User: What chemical problem does small ribosomal subunit protein uS15 pose for a minibinder? Here are the sequences.

Target: MSIDTQSIIENNKRSAHDTGSPEVQVALLTARIELLTKHFKIHKKDHHSRRGLLQMVNRRRSLLDYLNKKDNERYKLLIEKLGLRR

Starting binder: MEEKKYNLLQFWDLVMDFIDSFAAKVPKKKREDFKNKAFDILWDAIEEASKKPTVTESEADEAFDKNKDKVEAI

Expert: The site mixes exposed hydrophobic side chains with many arginines and lysines, so a binder must cover greasy helical surface while accommodating the positive charge around it. The starting design approaches with two helices and a loop. Nothing here has been made or tested; all structures and binding effects are predictions.

User: In the first trial, is binding lower or higher after K4L/L8F/L14F/D40N?

Expert: Much lower, by prediction, with no reliable pose. Binder D40 originally forms salt bridges with target R50 and R51, which neutral asparagine cannot do. The phenylalanines also add bulk where leucines meet target T37 and R86. Any of these could contribute, and the starting design remains the current lead.

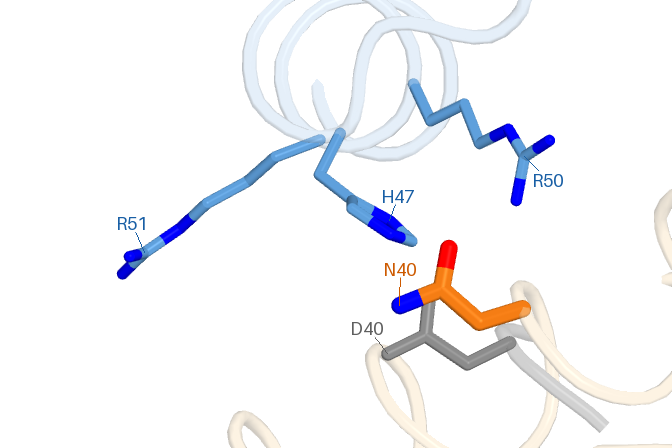
D40N beside target H47, R50 and R51, with the old side chain gray, the new one orange and target residues blue. Dashes in these pictures mark polar contacts in a single prediction; the text follows the consensus of the predictions, so the two can differ.

User: Determine whether binding rises after W12L/N36Q.

Expert: Yes, it is predicted to rise, and both substitutions enter the current lead. In helix 1, tryptophan hydrogen-bonds to target T37 and lies against L53 and V57, whereas leucine only grazes that patch. In helix 2, the longer glutamine keeps target R51 and also reaches L54, although binder D40 loses its bridge to R51. The smaller leucine may let the helices settle more comfortably, but neither substitution can be credited alone.

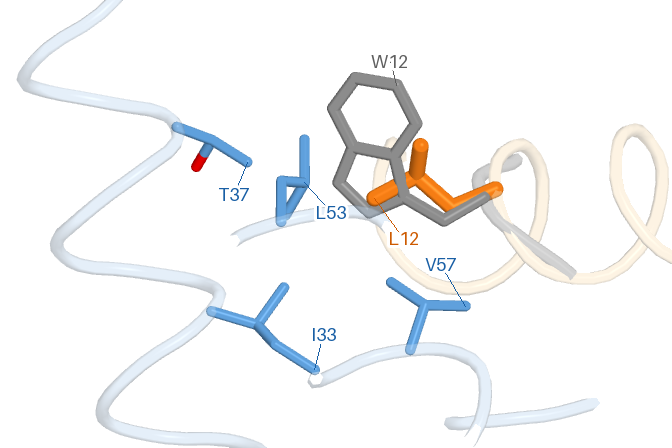
W12L among target I33, T37, L53 and V57.

User: Should I worry about K4Q/S50D?

Expert: Yes, binding is predicted to worsen. In the current lead, loop residue K4 hydrogen-bonds to the backbone of target R86, while glutamine finds no lasting partner. Aspartate, like the serine before it, only brushes target K41, so the added charge earns no salt bridge. Binder Q10 also loses its bond to the target R85 backbone.

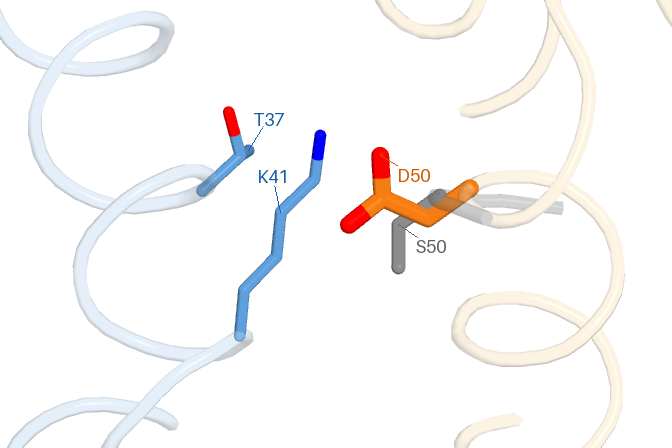
S50D near target T37 and K41.

User: Evaluate the effect of L8W/Q36E on affinity.

Expert: Predicted affinity decreases. Tryptophan extends the leucine's contact with target T37 to I33 and L53, and glutamate adds a salt bridge with target R51. These apparent gains do not explain the result, though burying a charge beside target L54 could carry a cost.

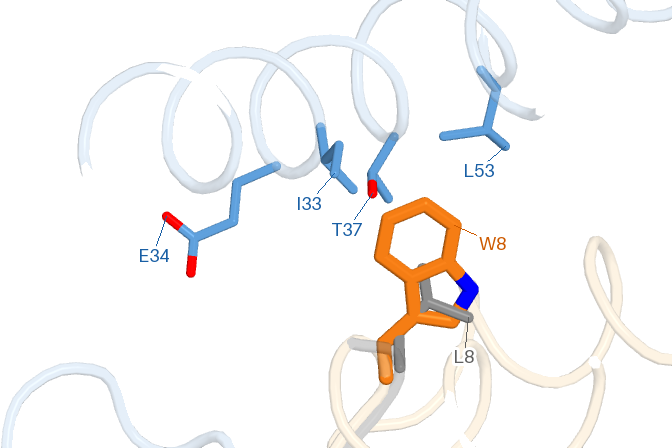
L8W with target I33, E34, T37 and L53.

User: Does Q10N/F39Y favor or disfavor binding?

Expert: It strongly disfavors binding in the prediction. Asparagine preserves the bond to the target R85 backbone, but neighboring binder N7 loses its bond to G83. In helix 2, F39 rests on target R50, L53 and L54; tyrosine bonds to the R50 backbone and leaves L53. Its hydroxyl may suit this hydrophobic patch poorly.

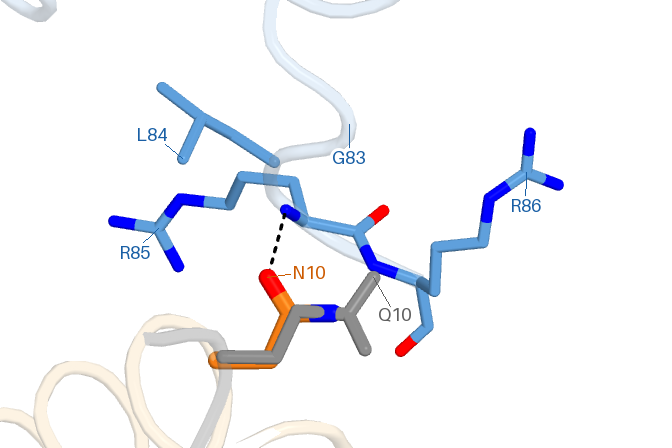
Q10N alongside target G83, L84, R85 and R86.

User: Were the binder to carry Y6L/F39P, how would it fare?

Expert: Likely far worse than the current lead. Leucine gives up the loop tyrosine's faint contact with target R86. Proline keeps only target L54 from the phenylalanine's patch and, lacking a backbone NH, may distort helix 2. Binder L9 and Q10 also come away from target L84.

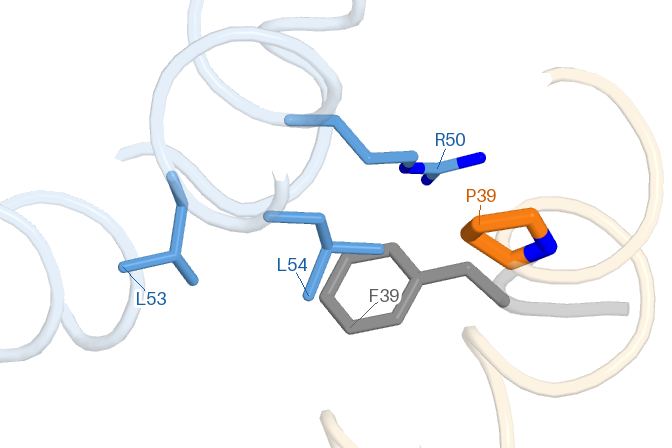
F39P facing target R50, L53 and L54.

User: Does N7K/L9W leave binding lower or higher?

Expert: Far lower, as modelled. Lysine loses the asparagine's bond to the backbone of target G83. Binder L9 nestles among target T30, I33, E34 and L84, but tryptophan shifts toward G83 and R85, suggesting it is too large for that niche. Binder D13 also loses its salt bridge with target R61.

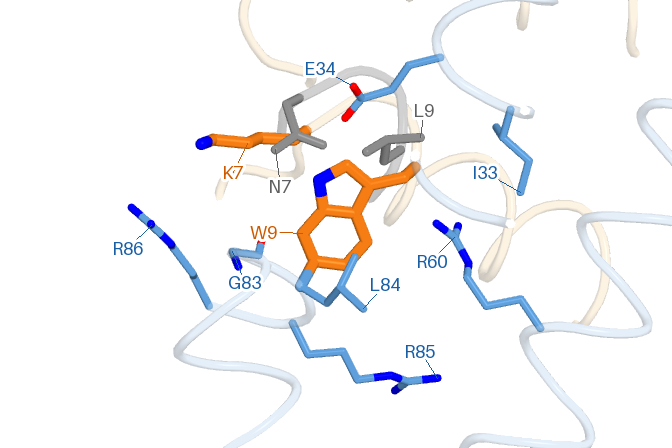
L9W and N7K with target I33, E34, R60 and G83 through R86.

User: Does binding rise with L8K/L9E/M16Q/K35R?

Expert: No, it is predicted to fall steeply, and no dependable pose emerges. Hydrophobic side chains along helix 1 turn polar, including M16, which normally covers target L54 and R61. Glutamate at binder position 9 might also be repelled by target E34. K35R retains its charge at a marginal contact.

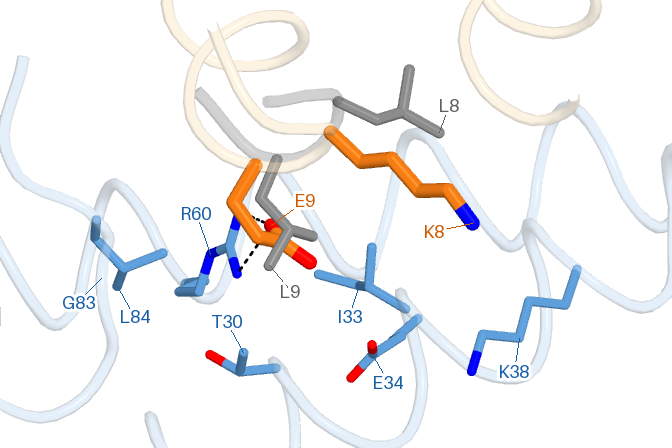
L9E and L8K near target T30, I33, E34, K38, R60 and L84.

User: Is F39I/W43Q cause for concern?

Expert: Yes, predicted binding is much worse, without a credible pose. Binder W43 lies against target F40, R50 and L53, adjoining the patch under binder F39. Isoleucine and glutamine probably cannot replace the broad surface that these rings present together.

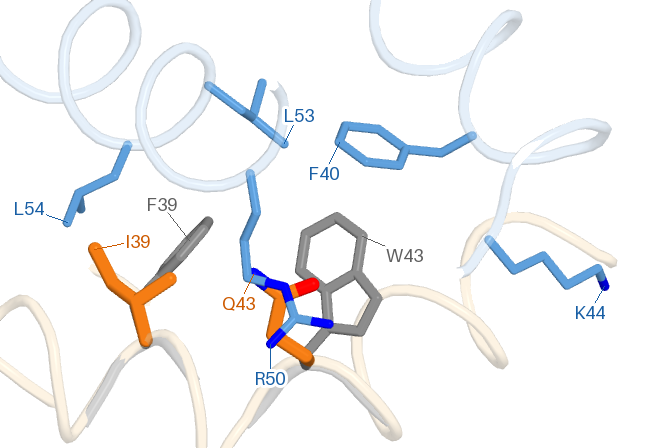
W43Q and F39I laid onto the earlier design's pose, with target F40, K44, R50, L53 and L54.

User: What does Y6Q/L8H do to affinity?

Expert: Computed affinity decreases sharply. Histidine still meets target T37 as leucine does, glutamine drops the tyrosine's light touch on target R86, and binder Q10 loses its bond to the R85 backbone. These modest changes do not readily explain so large a decline.

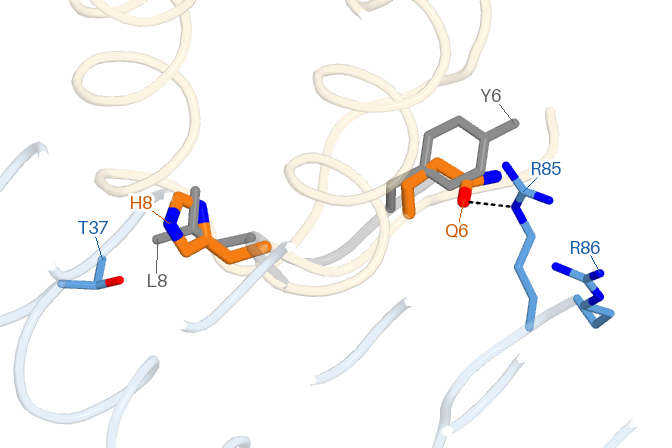
L8H and Y6Q with target T37, R85 and R86.

User: Comment on whether Q10H/K51W favors binding.

Expert: It is predicted to disfavor it. Tryptophan removes the like-charge pairing of binder K51 with target K44 and leans on target K41. However, histidine lacks the glutamine's contact with target L84 and bond to the R85 backbone, and binder N7 releases G83. The looser hold on the target's tail may outweigh any electrostatic relief.

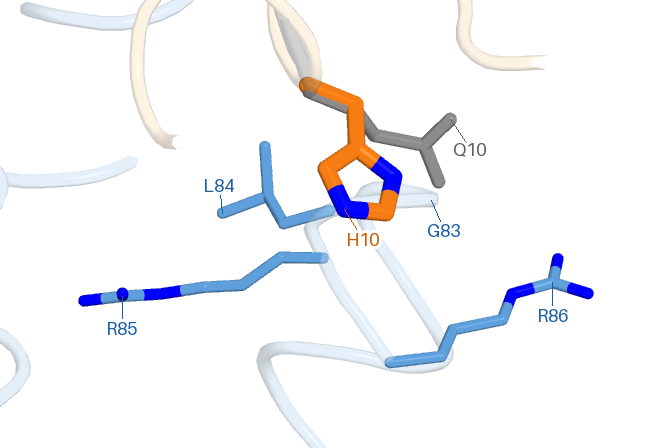
Q10H beside target G83, L84, R85 and R86.

User: How would M16L/W43A/S50A/T54V compare with the current lead?

Expert: Likely much worse. Leucine leaves the methionine's partner, target L54, for V57 and N58. Alanine at binder position 43 retains target R50 but uncovers F40 and L53, a plausible source of the loss. Binder positions 50 and 54 have little or no contact either way, while D13 loses its bridge to target R61.

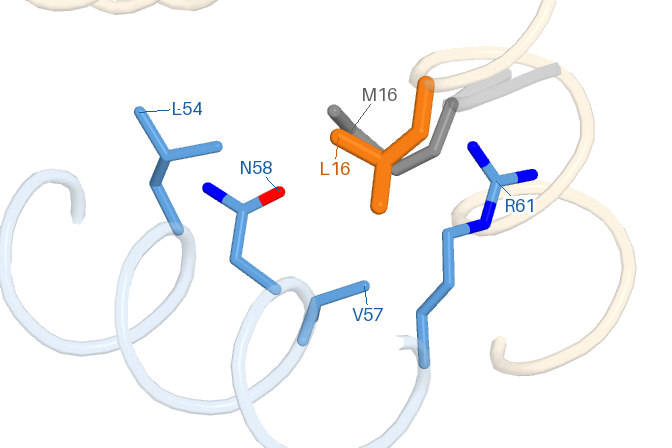
M16L among target L54, V57, N58 and R61.

User: Is binding lower or higher after L9N/D13Y/L14A/F39L?

Expert: The prediction is far lower, with no trustworthy pose. Tyrosine removes the charge that pairs binder D13 with target R60 and R61, and may crowd them. The other substitutions reduce hydrophobic surface facing target I33, R86 and L53. Their separate effects cannot be resolved.

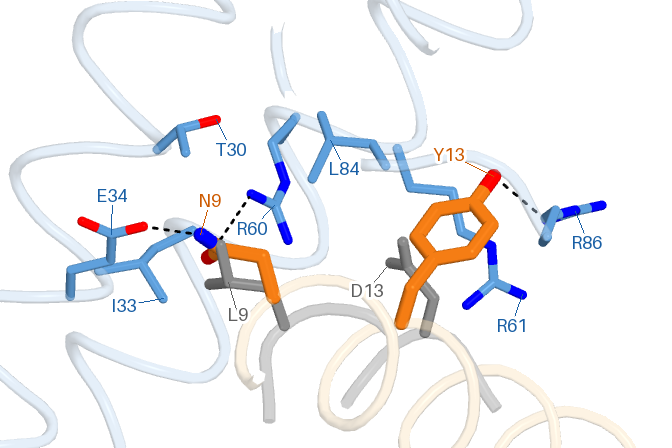
L9N and D13Y with target T30, I33, E34, R60, R61, L84 and R86.

User: Determine whether L9H/D13N/S50A/K51E raises binding.

Expert: Yes, predicted binding rises, and all these substitutions join the current lead. Histidine keeps the leucine's niche while hydrogen-bonding to target E34 and R60, which suits a ring that can both donate and accept. Asparagine trades the aspartate's salt bridges for hydrogen bonds to target R61 and R86.

In helix 2, the backbone of A50 bonds to target K41, and glutamate turns the like-charge pairing with target K44 into a salt bridge. Binder L12 also settles against target V57. The gain belongs to the set as a whole.

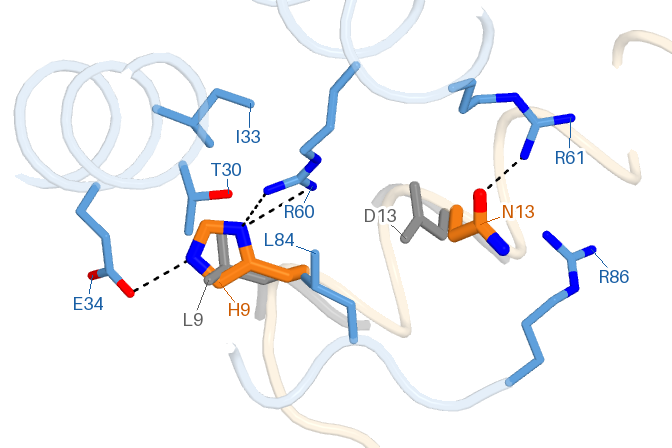
L9H and D13N with target T30, I33, E34, R60, R61, L84 and R86.

User: Should L12G/M16I/K35F/F39Y worry me?

Expert: Yes, binding is expected to worsen greatly, and the pose becomes unreliable. Glycine removes the side chain on target V57 and tends to destabilize helices. The other substitutions all surround target L54, where branched isoleucine and the altered aromatic bulk may fit poorly.

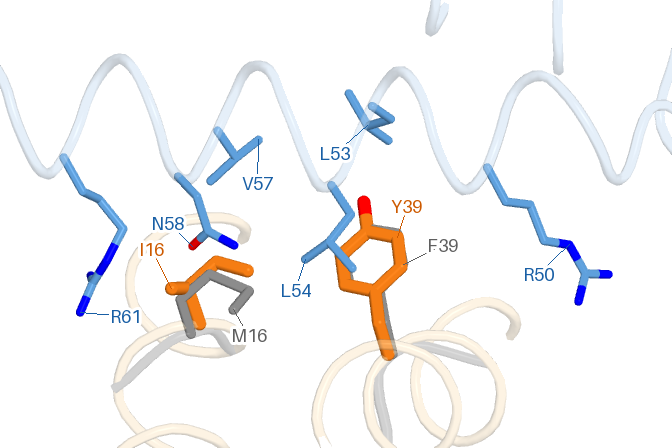
M16I and F39Y laid onto the earlier design's pose, with target R50, L53, L54, V57, N58 and R61.

User: Evaluate how L8K/L12M/F39Y/W43L affects affinity.

Expert: Modelled affinity decreases greatly. Lysine gains a salt bridge with target E34, and methionine moves from target V57 to I33 and T37. Tyrosine keeps target L53 and L54 this time, so displacement from L53 is no general explanation for its poor showing. Leucine at binder position 43 loses target F40 and L53, again suggesting a need for the large ring.

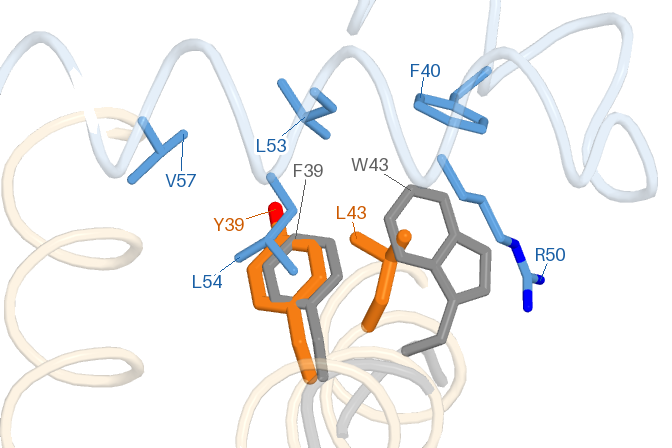
W43L and F39Y against target F40, R50, L53, L54 and V57.

User: Is F39I/W43T favorable or unfavorable for binding?

Expert: Strongly unfavorable, by prediction. Isoleucine leaves target L53 and L54, and threonine hydrogen-bonds to target R50 but abandons F40 and L53. Binder I46 and K35 move onto the target leucines, apparently without compensating, and binder N13 loses its bonds to target R61.

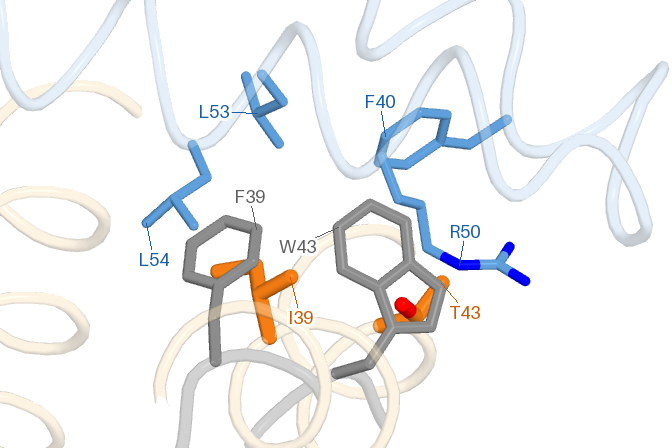
W43T and F39I with target F40, R50, L53 and L54.

User: How would a binder carrying K4R/N13A/E32M/E47A fare?

Expert: Likely worse than the current lead. Arginine bonds to the backbone of target R86, methionine reaches target L54, and E47A gives up only a glancing contact with target K44. Alanine at binder position 13 still touches target R86, but the hydrogen bonds to R61 and R86 disappear, as does binder A50's to target K41. These polar losses may outweigh the gains.

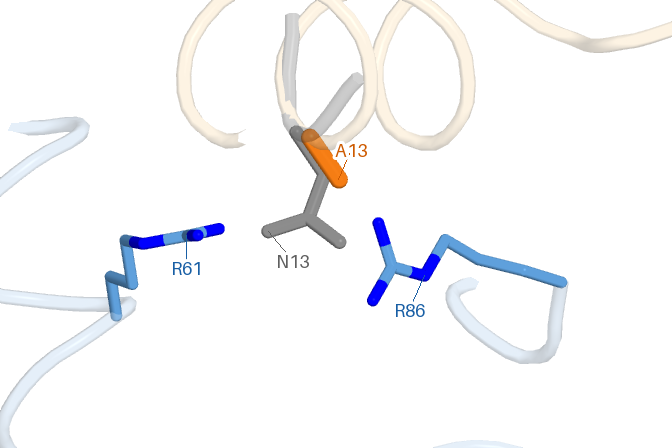
N13A beside target R61 and R86.

User: Which design is best overall, and what does this target want?

Expert: The best carries L9H/W12L/D13N/N36Q/S50A/K51E. It is predicted to bind far better than the start, with a confidently modelled interface.

Final binder: MEEKKYNLHQFLNLVMDFIDSFAAKVPKKKREDFKQKAFDILWDAIEEAAEKPTVTESEADEAFDKNKDKVEAI

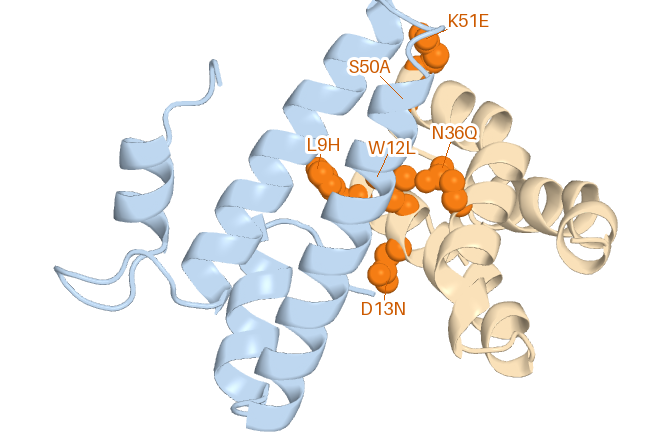
The whole final complex, with the target pale blue, the binder pale orange and side chains that differ from the start as orange spheres.

Because substitutions always come in groups, individual preferences are inferences. The predictions favor a hydrophobic center, with binder F39 and W43 covering target F40, L53 and L54, flanked by flexible M16 and moderately sized leucines at binder positions 8 and 12. Every variant replacing F39, W43 or M16 is predicted to fare far worse.

Around that center, they favor matched polar partners. Binder H9 links target E34 and R60, N13 bonds to target R61 and R86, and neutral Q36 lies over target R51 and L54. Binder N7 and Q10 hold the backbone of the target's tail. Acidic side chains meet the basic rim, with binder D17 and D20 at target R61, binder D40 at target R50, and binder E51 at target K44.

The predictions argue against shrinking the central aromatics, adding bulk at binder positions 8 and 9, stripping hydrogen bonding from position 13, or putting proline or glycine into the contact helices. They favor extra contacts and salt bridges only where the rest of the fit survives.